Variants of a nanobody against a bacterial glutaredoxin domain

The target was a glutaredoxin domain-containing protein from bacteria, and the binder was a nanobody. All structures and effects of substitutions described here were computed, not measured. Residues are numbered sequentially along each chain, without an antibody numbering scheme.

Target sequence: MASRARGTGAAGVRSVVVYSGPGCPACGQLKTYLRRHGVAFREVDISRDPHAAEKIARRSGQMAVPQTDINGRLVVGFDRATLDRLLGIQSKGVDS

Starting design: QVQLVESGGGVVQPGRSLRLSCAASGFTFSSTNMGWYRQAPGKQRELVASIYSDGGTTNYADSVKGRFTISRDNSKNTMYLQMNSLKPEDTAVYYCARWPTDDRGMQFIGDYWGQGTQVTVSS

Here is the predicted structure of the unmutated complex.
Amino acid sequence: MASRARGTGAAGVRSVVVYSGPGCPACGQLKTYLRRHGVAFREVDISRDPHAAEKIARRSGQMAVPQTDINGRLVVGFDRATLDRLLGIQSKGVDS
Amino acid sequence: QVQLVESGGGVVQPGRSLRLSCAASGFTFSSTNMGWYRQAPGKQRELVASIYSDGGTTNYADSVKGRFTISRDNSKNTMYLQMNSLKPEDTAVYYCARWPTDDRGMQFIGDYWGQGTQVTVSS
Repeated sequence: MASRARGTGAAGVRSVVVYSGPGCPACGQLKTYLRRHGVAFREVDISRDPHAAEKIARRSGQMAVPQTDINGRLVVGFDRATLDRLLGIQSKGVDS
Repeated sequence: QVQLVESGGGVVQPGRSLRLSCAASGFTFSSTNMGWYRQAPGKQRELVASIYSDGGTTNYADSVKGRFTISRDNSKNTMYLQMNSLKPEDTAVYYCARWPTDDRGMQFIGDYWGQGTQVTVSS
């Protein structure tokens, strides 16, 4: 079975939306991580949009930021392992 | 034991001013971001203003910019909303809320709310 070449980064990722807000250290860490790995994303400030906050809380159970929607999959917090898998980011510990 | 108690509401004529207070207890106020919200009858709750714990970063809804000023006094565990040039459309119950950060660095949005204070602007 043929598979896609490893290391294509964000290939196949069509939508990355970061839900963030003021005074959020993990939001800063997450955005820095995504930028470092060349991942483009839209940003939604849930402190200015309470409907967005309610919608992501219904999906994840957390009224908090950051949360990242990757092609319809919602990742709570700065969860590097899940972000790497969904975004195609190769870990430095690959094949150890 | 977290408590947020709003005060300073009342009935005033258009063009007048009110100052709301939010007295906080049961948590470390000086390290916690805070917000003022309002809800008019039949309307959704909306963010009016927010303030970082250091008092240096503030944010305002467009409908109140230039008229309202959020501030805080960490030594008194109190947040304020100075509301100038009040209009009938400012009529609402005003709530304070806290926005704590947990040990993962995640920012919670309004995890505790006060009971609210009524502001009515009418002639």

The starting design sat mainly against target loops, with CDR3 making most of the contacts. Its Gly105, Gln107 and Ile109 formed backbone-to-backbone hydrogen bonds with the target's Ala26, Val65 and Met63, respectively. Along the same loop, Trp99 rested on target Pro22, Met106 on target Ala64, Val76 and Gly77, Gln107 on target Cys24, Phe108 on target Ala64, and Ile109 on target Ile46. In CDR2, Tyr52 lay over target Pro22 and Gly23, while the framework's Gln44 and Leu47 reached target His51 and Ser47.

1. Thr101Ile+Gln107Arg replaced a threonine that grazed target Gly23 and Pro25 and the glutamine lying against target Cys24. The design was predicted to weaken binding relative to the start, and no reliable placement on the target emerged. Arginine may have been too long and too charged for a site where the two backbones meet.

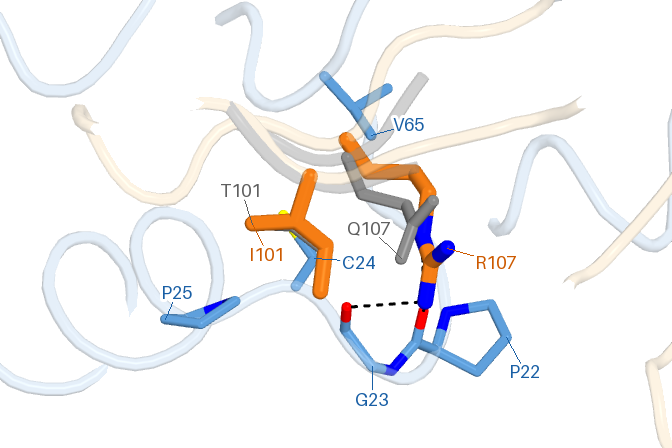
Gln107Arg and Thr101Ile near target Gly23, Cys24, Pro25 and Val65, with old side chains gray, new ones orange and target residues blue. Dashes in these pictures mark polar contacts in a single prediction; a bond that most other predictions lack is treated as absent in the text.

2. Asn33Phe+Gly105Ala enlarged a CDR1 residue at the edge of target Gly23 and added a methyl group to the glycine bonded to target Ala26. Computed binding went down sharply, and the bound arrangement was uncertain. Glycine permits close approaches and backbone angles that other residues disfavor, so even alanine may have disturbed the loop, although the bulky phenylalanine could also have contributed.

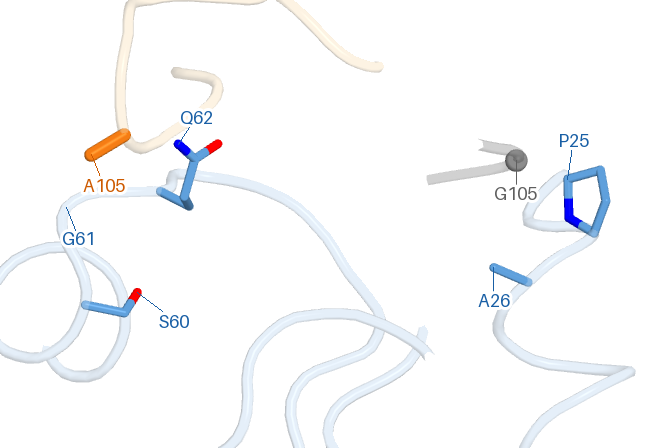
Gly105Ala laid onto the earlier design's pose, near target Pro25, Ala26 and Gln62.

3. In Thr101Tyr+Phe108Glu, the threonine near target Gly23 and Pro25 became aromatic, and the phenylalanine on target Ala64 became acidic. The predicted effect was negative, with no dependable model of the contacts. A carboxylate is a poor partner for alanine's methyl group, which offers one possible reason.

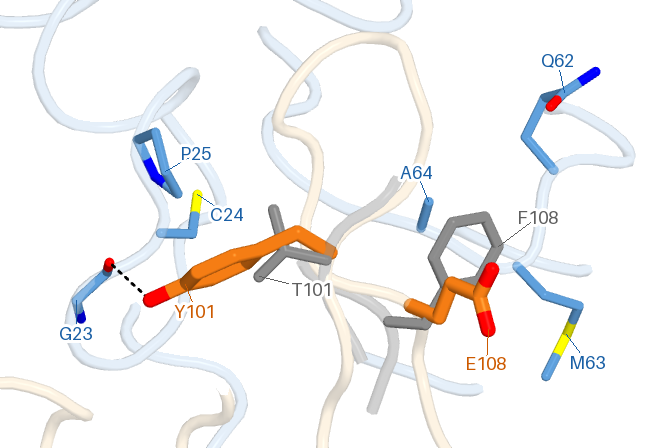
Thr101Tyr and Phe108Glu with target Gly23, Pro25, Met63 and Ala64.

4. Trp99Leu+Thr101Tyr combined the same tyrosine near target Pro25 with a smaller replacement for the tryptophan on target Pro22. This was expected to reduce affinity greatly, and the nanobody could not be positioned with confidence. Leucine probably could not cover the surface that the broad indole ring did, though the tyrosine's share remained unknown.

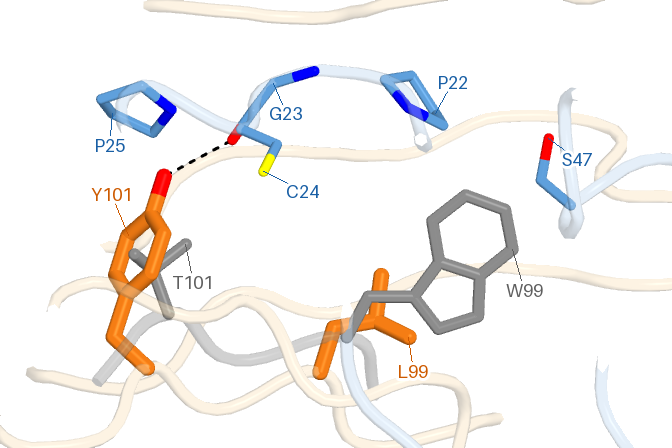
Thr101Tyr and Trp99Leu with target Pro22, Gly23, Pro25 and Ser47.

5. Asn33Val+Thr101Ile made two polar residues hydrophobic. Both had skimmed target Gly23, and the threonine also target Pro25. Computed binding was essentially unchanged, so the start remained the running best. Ile101 settled against target Pro25, while Val33 had no consistent partner. The binder gained contacts with target Ser47, Arg48 and Pro50, but its Tyr52 lost a hydrogen bond to target Gly23, and some packing on target His51 and Ala64 disappeared. Gains and losses may have cancelled.

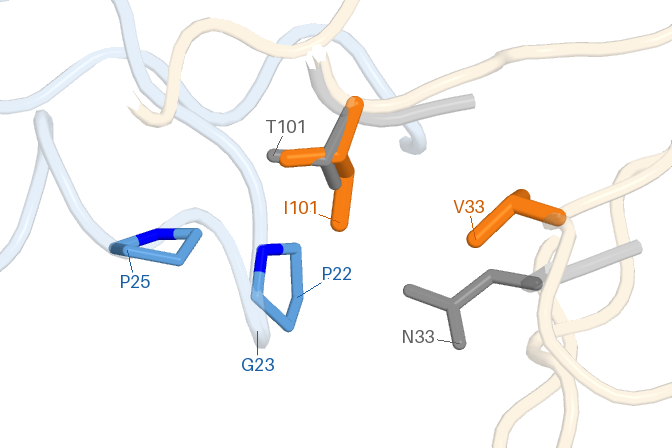
Thr101Ile and Asn33Val with target Pro22, Gly23 and Pro25.

6. Arg104Ser+Gly105Ala altered neighbors at target Ala26, which the arginine brushed and the glycine held by a backbone hydrogen bond. The pair was predicted to impair binding severely and gave no trustworthy complex. Gly105Ala was shared with design 2, which cast more suspicion on the added methyl group than on the lost charge.

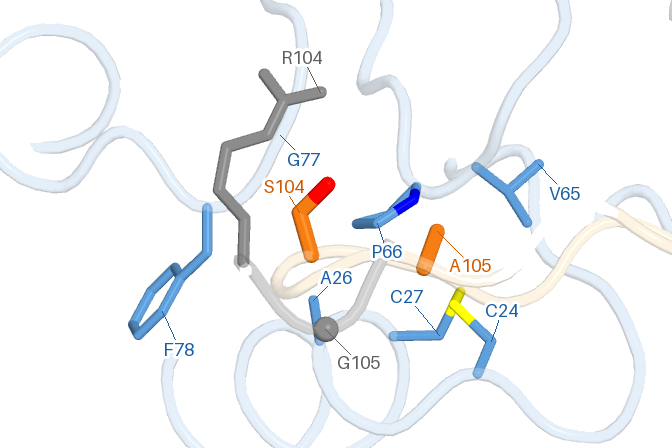
Gly105Ala and Arg104Ser overlaid on the earlier pose, with target Cys24, Ala26 and Val65.

7. Gly105Ser+Met106Gly gave a side chain to the glycine at target Ala26 and removed the one spanning target Ala64, Val76 and Gly77. The predicted effect was strongly negative, and the contacts could not be resolved. Losing methionine's nonpolar surface could have been costly, and a glycine one position along apparently did not stand in for the original.

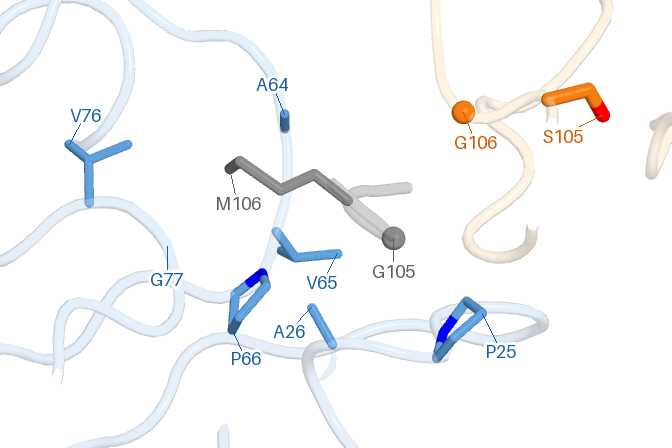
Met106Gly and Gly105Ser overlaid on the earlier pose, with target Ala26, Ala64, Val76 and Gly77.

8. Tyr52Phe+Met106Trp took the hydroxyl from the tyrosine hydrogen-bonded to target Gly23 and enlarged the methionine beside target Ala64. Computed binding went down steeply, with no clear docking geometry. A rigid indole may not have fitted where flexible methionine did, and the missing hydroxyl may have added to the cost.

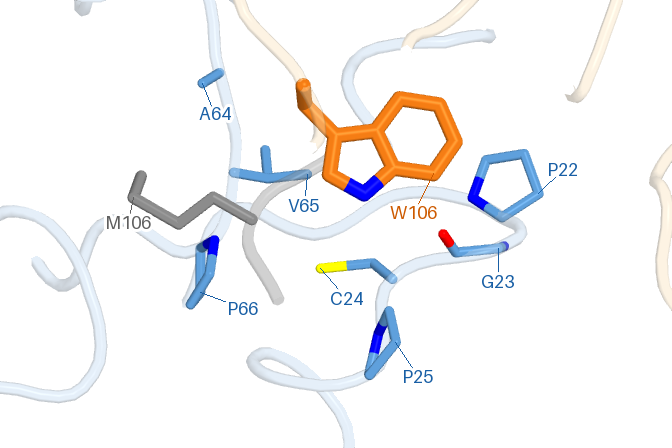
Met106Trp overlaid on the earlier pose, with target Cys24, Ala64, Val65 and Pro66.

9. Asn59Ser+Gln107Leu changed a CDR2 residue with no regular target partner and the glutamine against target Cys24. The design was predicted to improve binding and became the running best. Leu107 kept the backbone bond to target Val65 and nestled among target Gly21, Cys24 and Val65. Ser59 lightly touched target Ser47 and Arg48, while Met106 left target Val76. Leucine probably suited its largely nonpolar surroundings better than an amide did, though the serine may also have helped.

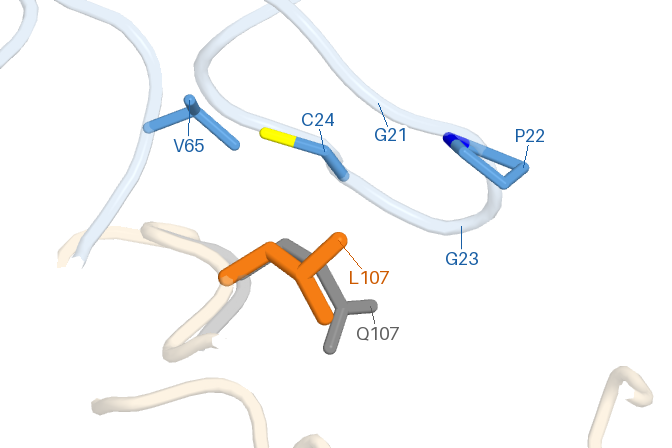
Gln107Leu with target Gly21, Cys24 and Val65.

10. Gly105Ile+Met106Phe added bulk to the glycine bonded to target Ala26 and to the methionine, now against target Ala64, Val65 and Gly77. It was expected to reduce affinity markedly, and no convincing bound structure resulted. Extra hydrophobic surface was presumably of little use if it kept the two backbones apart.

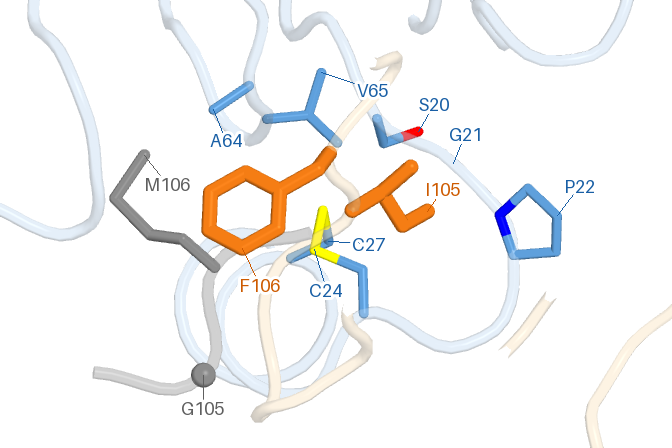
Met106Phe and Gly105Ile overlaid on the earlier pose, with target Cys24, Ala64 and Val65.

11. Leu107Tyr+Ile109Val enlarged the leucine among target Gly21, Cys24 and Val65 and shortened the isoleucine on target Ile46. Binding was predicted to weaken greatly, and the nanobody's position was left in doubt. Tyrosine may have overfilled its site while valine underfilled the next, in a stretch that also carried backbone hydrogen bonds.

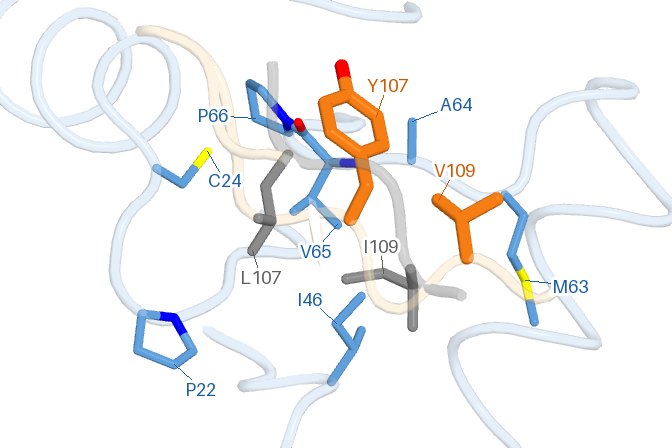
Leu107Tyr and Ile109Val overlaid on the earlier pose, with target Cys24, Ile46, Met63 and Val65.

12. Asn33Ser+Thr101Val replaced residues in glancing contact, the asparagine with target Pro22 and Gly23 and the threonine with target Gly23 and Pro25. Computed binding went up substantially, making this the running best. Val101 pressed against target Pro25, Ser33 made no lasting contact, and Tyr52 gained packing on target Ile46 and Ser47. Valine keeps threonine's shape but exchanges its hydroxyl for a methyl, a plausible match for a proline ring. Isoleucine had also reached that proline in design 5 without a net gain, so valine's smaller size or the serine at binder position 33 probably mattered too.

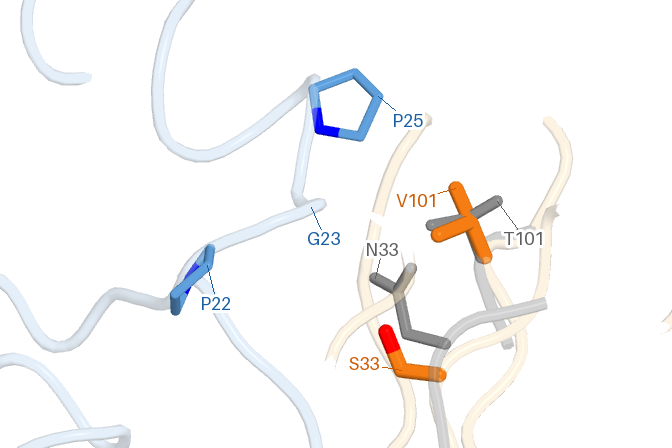
Thr101Val and Asn33Ser with target Pro22, Gly23 and Pro25.

13. Thr57Ser+Ile109Phe trimmed a CDR2 threonine resting on target Pro22 and put a ring in place of the isoleucine on target Ile46 and Met63. The predicted effect was large and negative. Phe109 kept those partners and also reached target Ala53, Ala57 and Ala64, but Ser57 lost hold of the proline. The binder's Ser59 lost its hydrogen bond to target Ser47, its Tyr52 shifted toward target Gly23, and its Lys65 lay near the like-charged target Arg48. The ring may have won local contacts by displacing the rest of the interface.

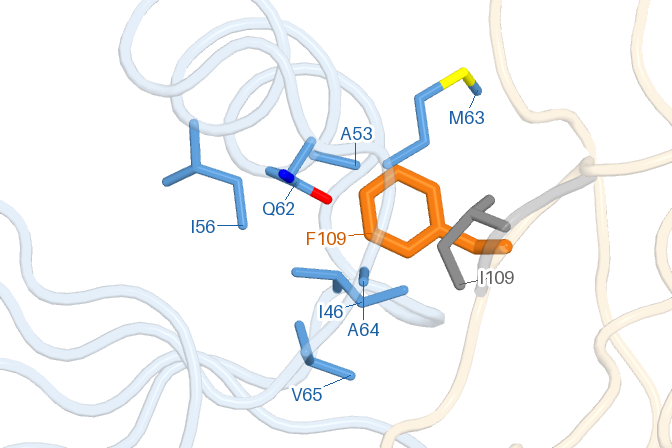
Ile109Phe with target Ile46, Ala53, Met63 and Ala64.

14. Ser53Asp+Gly105Tyr placed a charge where a CDR2 serine just reached target Gly23, and a large ring on the glycine bonded to target Ala26. This was predicted to impair binding heavily, without a well-defined complex. Crowding by the tyrosine was a likely cause, and partly burying the aspartate could have been another.

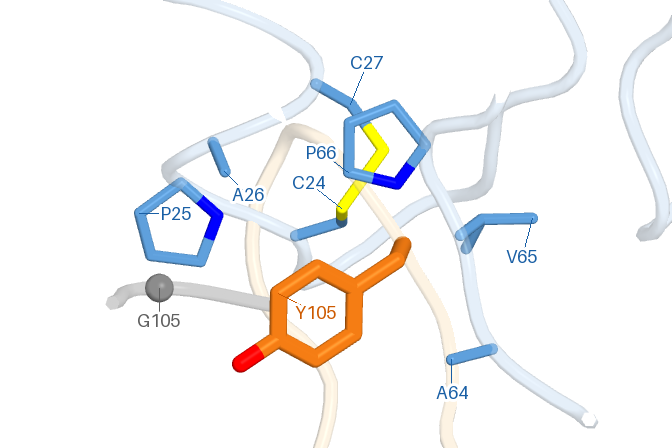
Gly105Tyr overlaid on the earlier pose, with target Cys24, Pro25, Ala26 and Cys27.

15. Thr57Asn+Gly105Tyr paired that tyrosine beside target Ala26 with a more polar replacement for the threonine on target Pro22. Computed binding again went far down, and the modelled arrangement was unreliable. Every replacement of Gly105 had accompanied a large loss, whatever its partner, suggesting that this position tolerated no side chain.

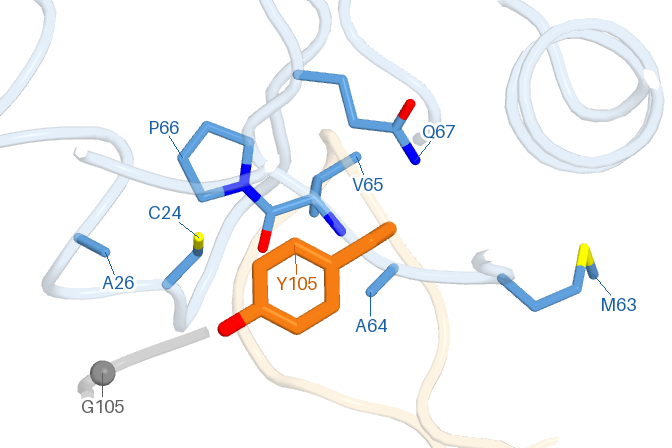
Gly105Tyr overlaid on the earlier pose, with target Ala26, Ala64, Val65 and Pro66.

16. Tyr52Thr+Arg104Ser shrank the tyrosine lying across target Pro22, Ile46 and Ser47 and the arginine at the fringe of target Ala26. The design was expected to enhance affinity and took over as the running best. Thr52 still rested on target Pro22, and Ser104 still only brushed target Ala26. In the framework, Leu47 gained packing on target Ser47 and a backbone hydrogen bond with target Pro50, and Gln44 met target His51, although the binder's Ser59 lost its bond to the backbone of target Ser47. Smaller side chains may have let the framework settle closer, but neither substitution could be credited alone.

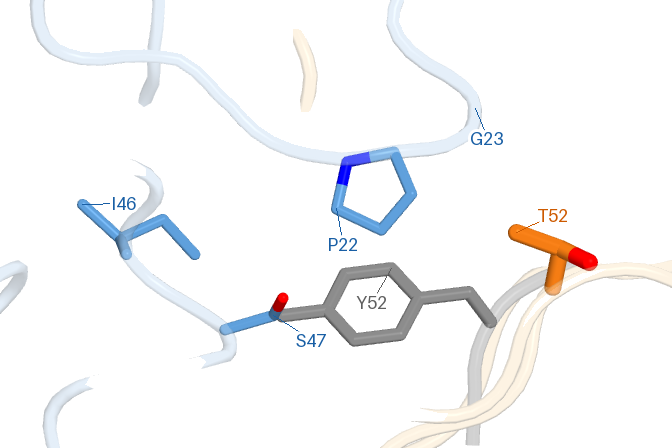
Tyr52Thr with target Pro22, Gly23, Ile46 and Ser47.

17. Ser50Glu+Ser104Gly changed two serines in marginal contact with target Ser47 and Ala26, respectively. The pair was predicted to weaken binding considerably, and no credible placement was available to show why. Glutamate may have forced a charge into a tight space, or a second consecutive glycine may have made CDR3 too flexible.

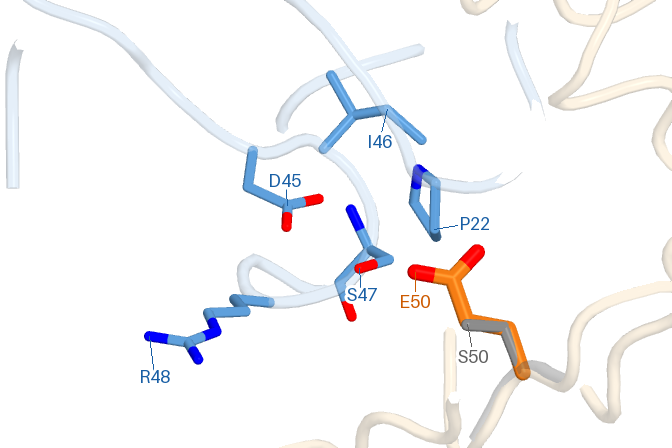
Ser50Glu overlaid on the earlier pose, with target Asp45, Ile46, Ser47 and Arg48.

18. Leu107Ile+Ile109Leu exchanged isomers, at the leucine on target Gly21, Cys24 and Val65 and the isoleucine on target Ile46, Ala53 and Met63. The predicted effect was negative. Both backbone hydrogen bonds survived, but Ile107 now packed only against target Gly23 and Cys24, and Leu109 traded target Ala53 for Ala64. The binder's Gln44 and Trp99 also lost packing on target His51 and Ser47. With size unchanged, the point at which a side chain branched appeared to matter.

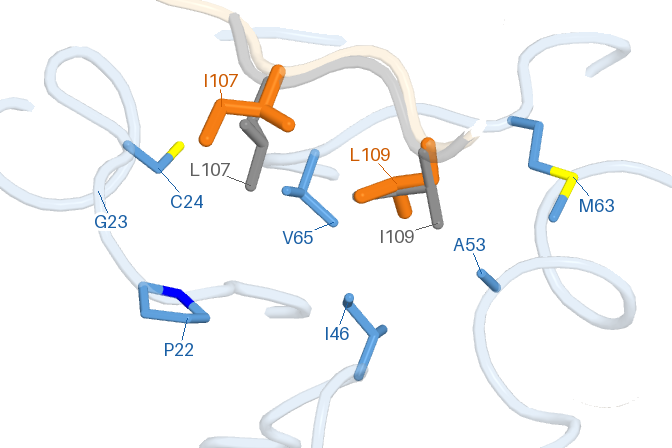
Leu107Ile and Ile109Leu with target Cys24, Ile46, Ala53, Met63 and Val65.

19. Trp99Leu+Ile109Val reduced two side chains that shared target Ile46, the tryptophan also touching target Ser47 and the isoleucine target Ala53 and Met63. It was expected to reduce affinity sharply. Leu99 made no stable contact, and Val109 kept its backbone bond to target Met63 but no longer packed against it. The binder's Thr52 and Thr57 both came away from target Pro22. New contacts from its Glu46 and Met106 apparently could not make up for a less well filled center.

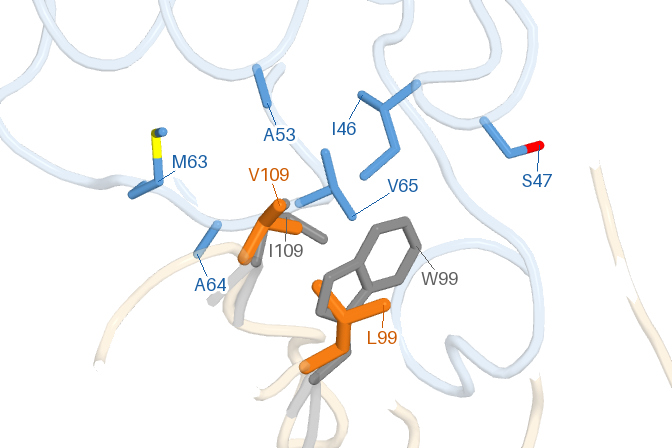
Ile109Val and Trp99Leu with target Ile46, Ser47, Ala53 and Met63.

The best design overall was design 16, carrying Asn33Ser+Tyr52Thr+Asn59Ser+Thr101Val+Arg104Ser+Gln107Leu. These substitutions were predicted to strengthen binding greatly over the start, and the interface was modelled with confidence.

Final design: QVQLVESGGGVVQPGRSLRLSCAASGFTFSSTSMGWYRQAPGKQRELVASITSDGGTTSYADSVKGRFTISRDNSKNTMYLQMNSLKPEDTAVYYCARWPVDDSGMLFIGDYWGQGTQVTVSS

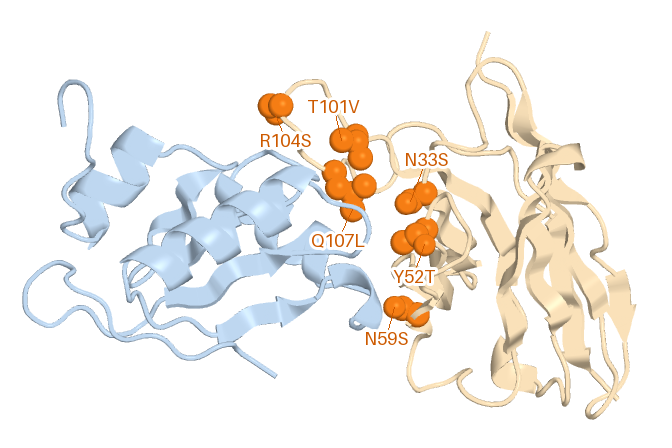
The final complex, with the target pale blue, the binder pale orange and side chains that differ from the start as orange spheres.

For this target, the predictions favored a CDR3 held by backbone hydrogen bonds from binder positions 105, 107 and 109 to target Ala26, Val65 and Met63, with closely fitted nonpolar side chains around them. That meant glycine at 105, leucine at 107 against target Cys24 and Val65, and isoleucine at 109 and tryptophan at 99 around target Ile46. Met106 and Phe108 covered target Ala64, and a compact valine at 101 met target Pro25.

Outside CDR3, they favored small residues: threonines at 52 and 57 on target Pro22, serine at 59 hydrogen-bonded to target Ser47, and serine at 33. The framework's Gln44, Arg45 and Leu47 extended the interface through hydrogen bonds to target Glu54, His51 and Pro50. Since substitutions came in pairs, each positional preference is an inference. The predictions disfavored designs with any side chain at binder position 105, aromatic rings at 101, 106, 107 or 109, new charges at 50, 53, 107 or 108, smaller residues at 99, 106 or 109, or swapped branching at 107 and 109.